Biochemist: The target is a glycosyltransferase family 2 protein from Eubacteriales, possibly a single domain of it: MKPLISVIVPIYKVEKYLAICVDSLLRQSYGNLEVILVDDGSPDECPAICDKYQNKDNRIKVIHKKNGGLSDARNVGLDIAQGEYVAFVDSDDFVDEDYIYKLYNALQQNRTSIAVCGSNMCDSG

The starting binder is a nanobody: QVQLQESGGGLVQAGGSLRLSCAASGNSFILLYIGWYRQAPGKEREFVAAITWSDITFYADSVKGRFTISRDNAKNTVYLQMNSLKPEDTAVYYCASLGGRYWGQGTQVTVSS

Where does it sit?

Structural biologist: Across the target's helical residues Ala19, Ile20, Asp23, Ser24, Arg27, Ile49, Lys52, Tyr53 and Lys56, and the loop from Phe94 to Glu97. Numbering runs sequentially along each chain, without an antibody scheme. All structures and binding outcomes here are computed, not measured.

Biochemist: With that nanobody as the reference, what does Y33L do?

Structural biologist: The binder's Tyr33, in CDR1, rests against the target's Ile20. The change is predicted to be strongly deleterious, and no reliable binding arrangement emerges. Leucine may cover too little of that surface in this setting. The reference stays.

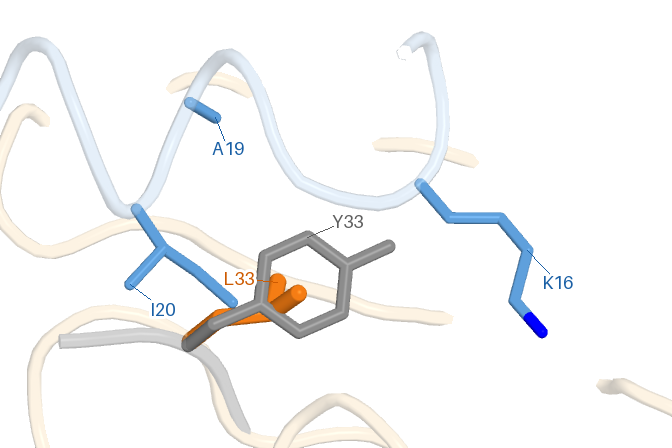
Y33L overlaid on the earlier pose near target Lys16, Ala19 and Ile20, with the old side chain gray, the new one orange and target residues blue. These views use one predicted model apiece and draw its polar contacts as dashes; some don't hold up in repeat predictions, and the text doesn't count them.

Biochemist: And L31G/Y33L/G99A?

Structural biologist: In the binder, Leu31 has no consistent contact, Tyr33 meets target Ile20, and Gly99 in CDR3 grazes it. This design is predicted to bind more tightly and becomes the reference. Gly31 makes no steady contact either, Leu33 lies against Ile20, and Ala99 reaches target Lys16. Leucine at 33 evidently depends on its surroundings, but the contributions of L31G and G99A cannot be separated.

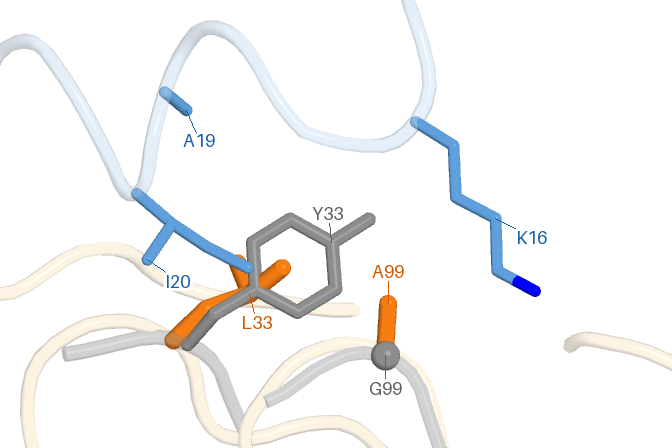
Y33L and G99A beside target Lys16, Ala19 and Ile20.

Biochemist: What about F29N, in CDR1?

Structural biologist: The binder's Phe29 lies on the target's Phe94, Val95 and Asp96. The variant is expected to be a much stronger binder, so it is the new reference. Asn29 still touches Phe94 and hydrogen-bonds to target Arg27 and Asp96. An amide can both donate and accept hydrogen bonds, which probably suits this charged pair better than a phenyl ring does. In CDR2, Thr57 also gains a backbone hydrogen bond with target Lys52, and Phe58 reaches target Ala19.

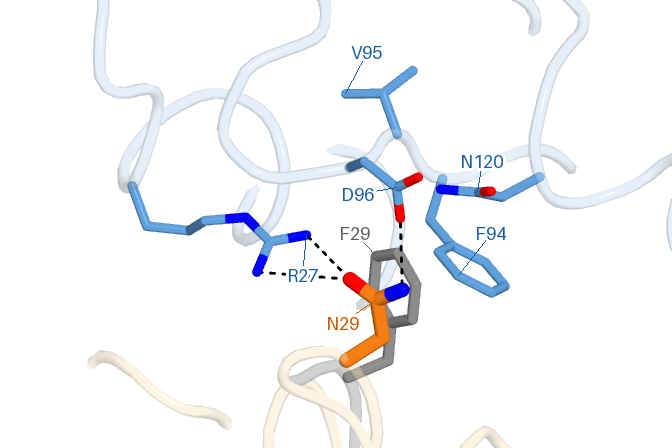
F29N with target Arg27, Phe94, Val95 and Asp96.

Biochemist: How does T57E compare?

Structural biologist: The binder's Thr57 makes that backbone hydrogen bond with target Lys52. The change is predicted to be neutral and is not kept. Glu57 only brushes the lysine, so the opposite charges apparently form no useful salt bridge.

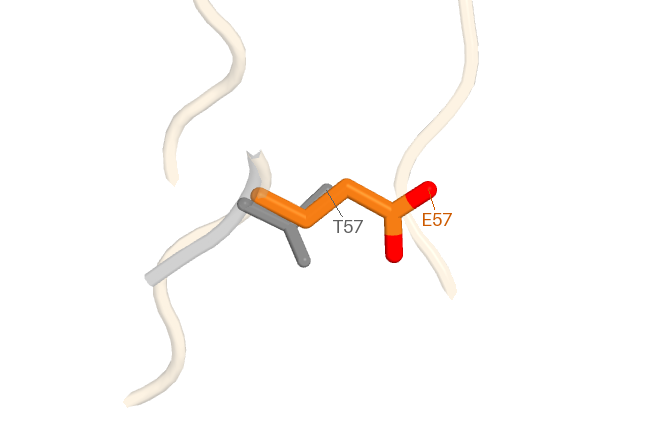
T57E, with no target residue close enough to be drawn.

Biochemist: What happens with N29Y/L33Y/I34V?

Structural biologist: The binder's Asn29 bonds to target Arg27 and Asp96 and touches Phe94, Leu33 contacts Ile20, and Ile34 has no steady partner. The combination is predicted to bind far more weakly, and the reference stands. Tyr29 touches the same residues and bonds to Asp96, but loses the hydrogen bond to Arg27. Tyr33 spreads over target Ala19 and Ile20, binder Phe58 leaves Ala19, and Val34 remains uninvolved. The lost bond or the added bulk could be responsible, though no change is isolated.

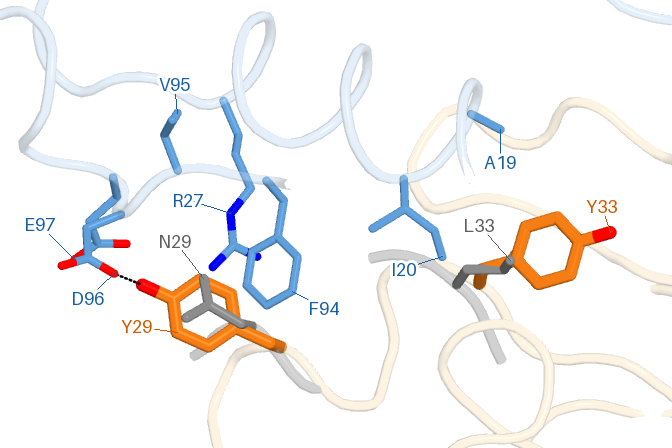
N29Y and L33Y near target Ala19, Ile20, Arg27, Phe94 and Asp96.

Biochemist: And L33F alone?

Structural biologist: The binder's Leu33 touches just Ile20 on the target. With phenylalanine, the design is expected to be a weaker binder, so leucine stays. The ring reaches both Ala19 and Ile20, and binder Arg101 picks up target Phe94. These added contacts don't explain the loss, and they show that touching more residues need not mean a better fit.

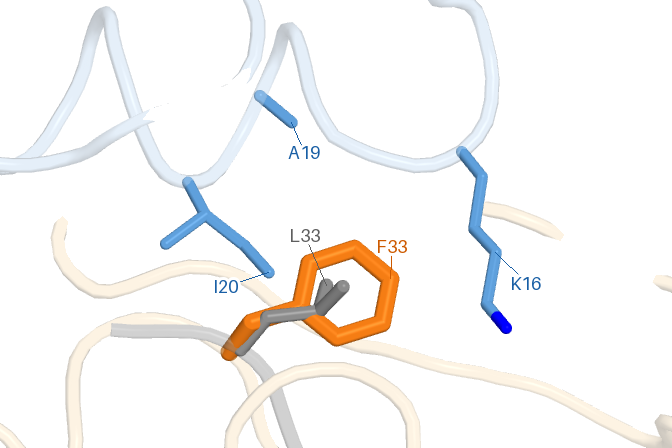
L33F beside target Lys16, Ala19 and Ile20.

Biochemist: In CDR2, what does S54D do?

Structural biologist: The binder's Ser54 makes backbone hydrogen bonds with target Asp23 and Lys56, and a further hydrogen bond to Asp23. The change is predicted to be severely deleterious and is dropped. The model finds no convincing complex. Aspartate replaces a hydroxyl donor with a negative charge beside Asp23, so repulsion is a likely cause.

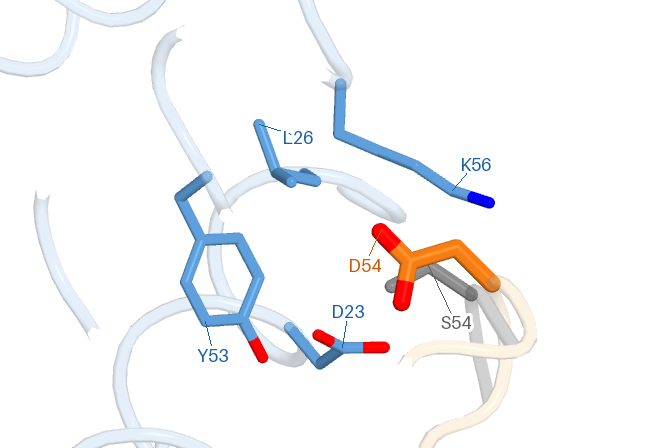
S54D overlaid on the earlier pose, with target Asp23, Leu26, Tyr53 and Lys56.

Biochemist: What about A99V?

Structural biologist: In the reference, binder Ala99 nestles against target Lys16 and Tyr17. The valine design is predicted to bind much more weakly, with no dependable placement on the target. Its branched side chain may need more room than this spot offers. Alanine remains.

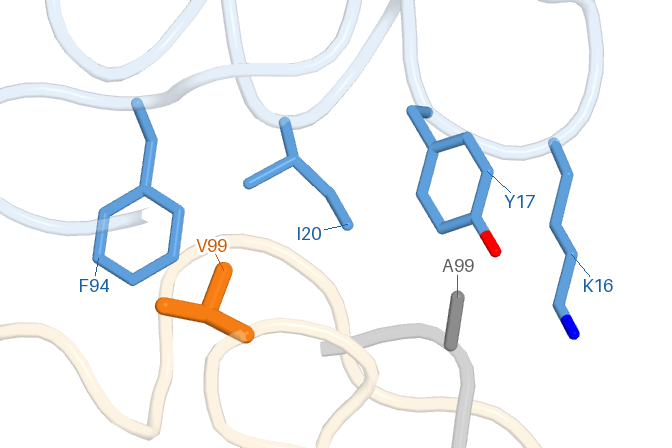
A99V overlaid on the earlier pose, with target Lys16, Tyr17, Ile20 and Phe94.

Biochemist: And L32Q, in CDR1?

Structural biologist: The binder's Leu32 sits among target Ile20, Asp23, Ser24, Arg27 and Phe94. Glutamine is predicted to be highly deleterious, so the reference holds. The binding mode becomes uncertain. Although some neighbours are polar, this position probably needs a nonpolar group against Ile20 and Phe94, and enclosing an amide without good partners is costly.

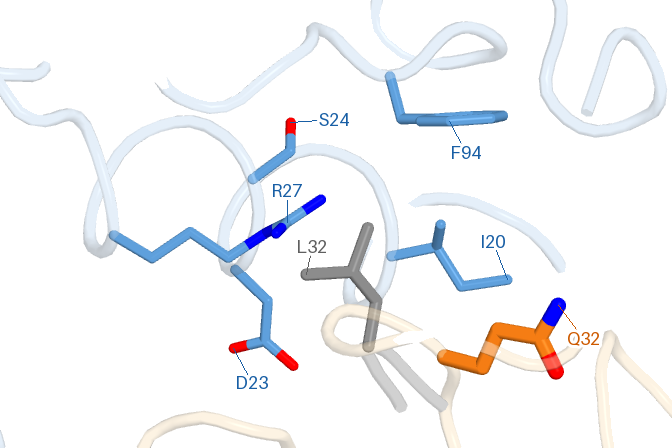
L32Q among target Ile20, Asp23, Ser24, Arg27 and Phe94.

Biochemist: How does L98F fare?

Structural biologist: The binder's Leu98, in CDR3, contacts target Ile20 and Phe94. This variant is expected to be a far weaker binder and is set aside. It has no well-defined docking position. Phenylalanine is still hydrophobic, so its larger, flatter shape is the likelier problem.

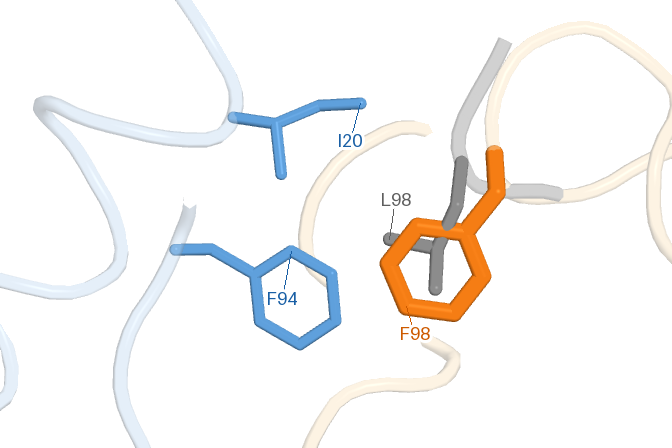
L98F next to target Ile20 and Phe94.

Biochemist: What does D55E do?

Structural biologist: The binder's Asp55, in CDR2, only skims target Lys56. The change is predicted to be beneficial and enters the reference. Glu55 hardly touches the lysine either, while binder Thr52 now presses against target Asp23. A small adjustment of the loop is possible, but the contacts at 55 don't account for the gain.

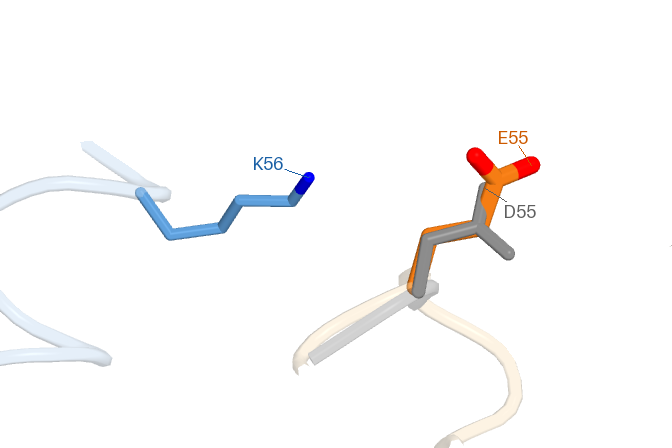
D55E near target Lys56.

Biochemist: And S28E/L33W/A99D?

Structural biologist: The binder's Ser28 has a backbone hydrogen bond with target Arg27, Leu33 touches Ile20, and Ala99 touches Lys16. Together the changes are predicted to be very deleterious, and none is kept. No trustworthy complex is obtained. Bulk at 33 or a charge in the apparently tight space at 99 could contribute, but I can't single out either, or exclude Glu28.

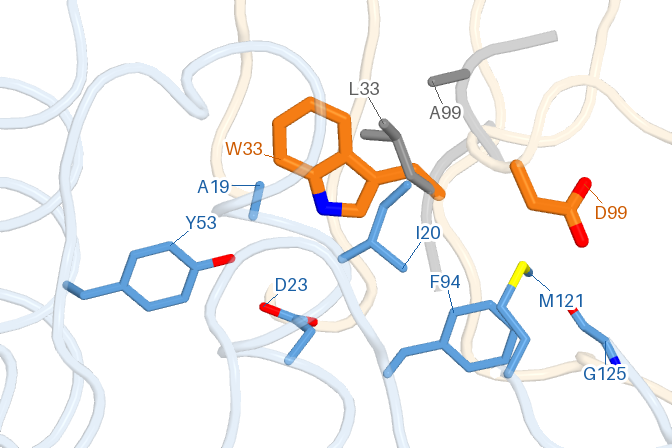
L33W and A99D overlaid on the earlier pose, with target residues including Ala19, Ile20, Asp23 and Phe94.

Biochemist: What about L98Y?

Structural biologist: Binder Leu98 still lies against target Ile20 and Phe94. With tyrosine, the nanobody is predicted to bind far more weakly, so the reference is unchanged. As with phenylalanine, its placement is unresolved. Adding a hydroxyl apparently does nothing to make a ring fit.

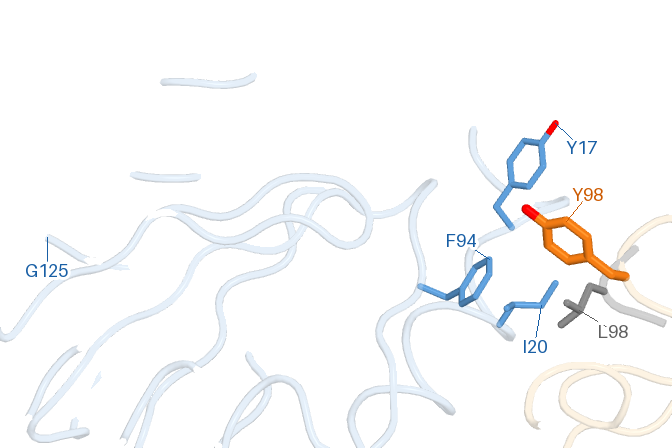
L98Y with target Tyr17, Ile20 and Phe94.

Biochemist: And T52S, in CDR2?

Structural biologist: The binder's Thr52 both hydrogen-bonds to target Asp23 and presses against it. The serine design is expected to be a stronger binder and takes over as the reference. Ser52 keeps the hydrogen bond without the packing, and binder Ala99 regains contact with target Tyr17. The hydroxyl seems to be the useful part, and removing threonine's methyl may ease crowding around the carboxylate.

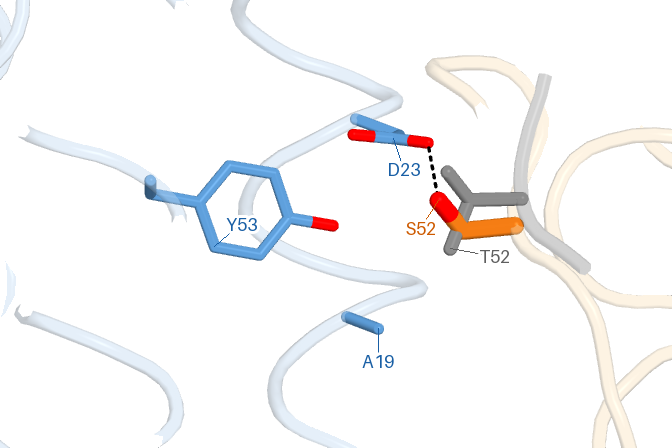
T52S beside target Ala19, Asp23 and Tyr53.

Biochemist: What happens with N29V/F58W/R101W?

Structural biologist: Binder Asn29 engages target Arg27, Asp96 and Phe94, Phe58 rests on Ala19 and Ile49, and Arg101 grazes Phe94. This design is predicted to bind much more weakly and is not adopted. The model cannot place it with confidence. Valine lacks asparagine's side-chain hydrogen bonding, which is a plausible cause, but either tryptophan could also interfere.

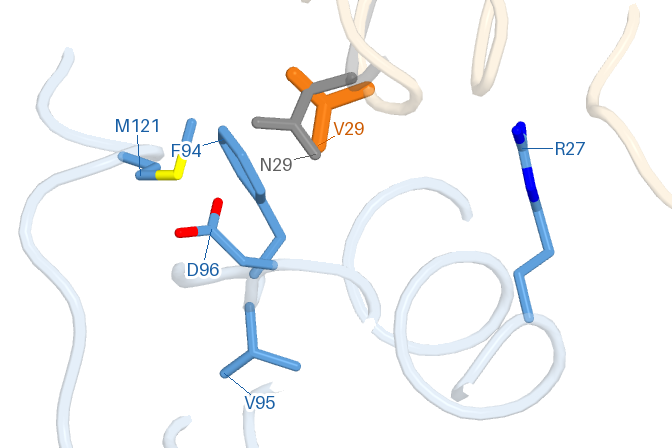
N29V near target Arg27, Phe94, Val95 and Asp96.

Biochemist: How about A99P?

Structural biologist: Binder Ala99 now contacts target Tyr17. Proline is predicted to be strongly deleterious, and alanine stays. Pro99 touches target Phe94 instead. The binder also loses the hydrogen bonds from Asn29 to Asp96 and from Ser54 to Lys56, along with Leu32's contact with Phe94. Proline's constrained backbone may reshape CDR3 and shift the whole nanobody, which would explain losses in the other two loops.

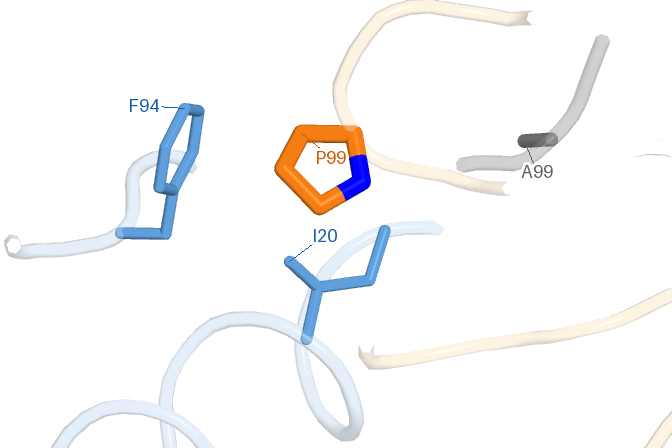
A99P near target Ile20 and Phe94, with the old binder overlaid on the new pose.

Biochemist: And L32F?

Structural biologist: Binder Leu32 is still surrounded by target Ile20, Asp23, Ser24, Arg27 and Phe94. The variant is expected to be a much weaker binder and is discarded. No clear binding mode survives. Taken with the glutamine result, this suggests that the site needs leucine's shape as well as its nonpolar character.

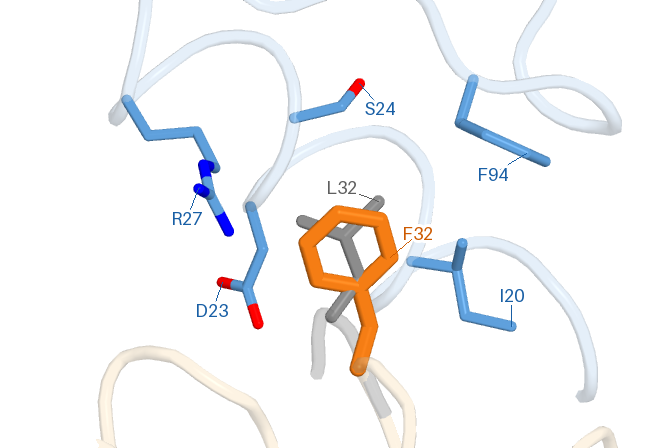
L32F among target Ile20, Asp23, Ser24, Arg27 and Phe94.

Biochemist: What does L98W do?

Structural biologist: Binder Leu98 spans target Ile20 and Phe94. Tryptophan is predicted to be heavily deleterious, leaving the reference as it is. Trp98 keeps Phe94 but loses Ile20, and binder Ala99 comes away from target Tyr17. All three aromatic replacements probably struggle to enter the space that leucine fills.

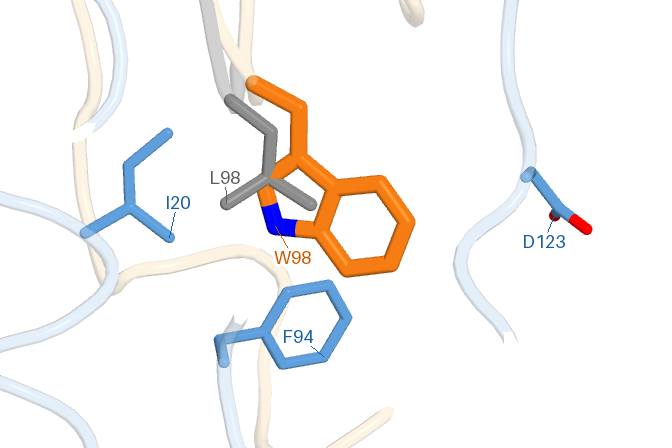
L98W with target Ile20, Phe94 and Asp123.

Biochemist: Which design is best overall?

Structural biologist: The one carrying F29N/L31G/Y33L/T52S/D55E/G99A. It is predicted to bind far more tightly than the starting nanobody, and its interface is modelled with confidence.

Its sequence is: QVQLQESGGGLVQAGGSLRLSCAASGNSNIGLLIGWYRQAPGKEREFVAAISWSEITFYADSVKGRFTISRDNAKNTVYLQMNSLKPEDTAVYYCASLAGRYWGQGTQVTVSS

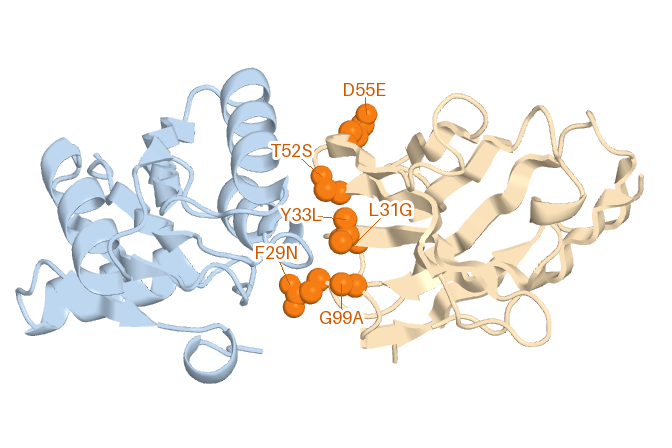
The final complex, with the target pale blue, the binder pale orange and side chains that differ from the start as orange spheres.

Biochemist: So what does this target want from a binder?

Structural biologist: The predictions favor compact nonpolar side chains around the target's Ile20 and Phe94. That means leucine at binder positions 32 and 98, with a small alanine at 99 beside target Tyr17. Leucine also suits 33, but it is favored only in designs that carry Gly31 and Ala99.

Around that patch, they favor small, uncharged hydrogen-bonding groups: binder Asn29 for target Arg27 and Asp96, and binder Ser52 and Ser54 for target Asp23. Glutamate is preferred to aspartate at binder position 55, for unclear reasons.

The binder's Trp53 lies on target Asp23, Leu26 and Arg27, its Ile56 on Lys52, Tyr53 and Lys56, and its Phe58 on Ala19 and Ile49. Binder Ser28 and Thr57 add backbone hydrogen bonds. These help form the modelled interface, though their side-chain preferences are little explored.

The predictions argue against aromatic rings at binder positions 32 and 98, and at 29 and 33 in the settings tried. They also disfavor glutamine at 32, valine or proline at 99, and a negative charge at 54, next to the target's Asp23.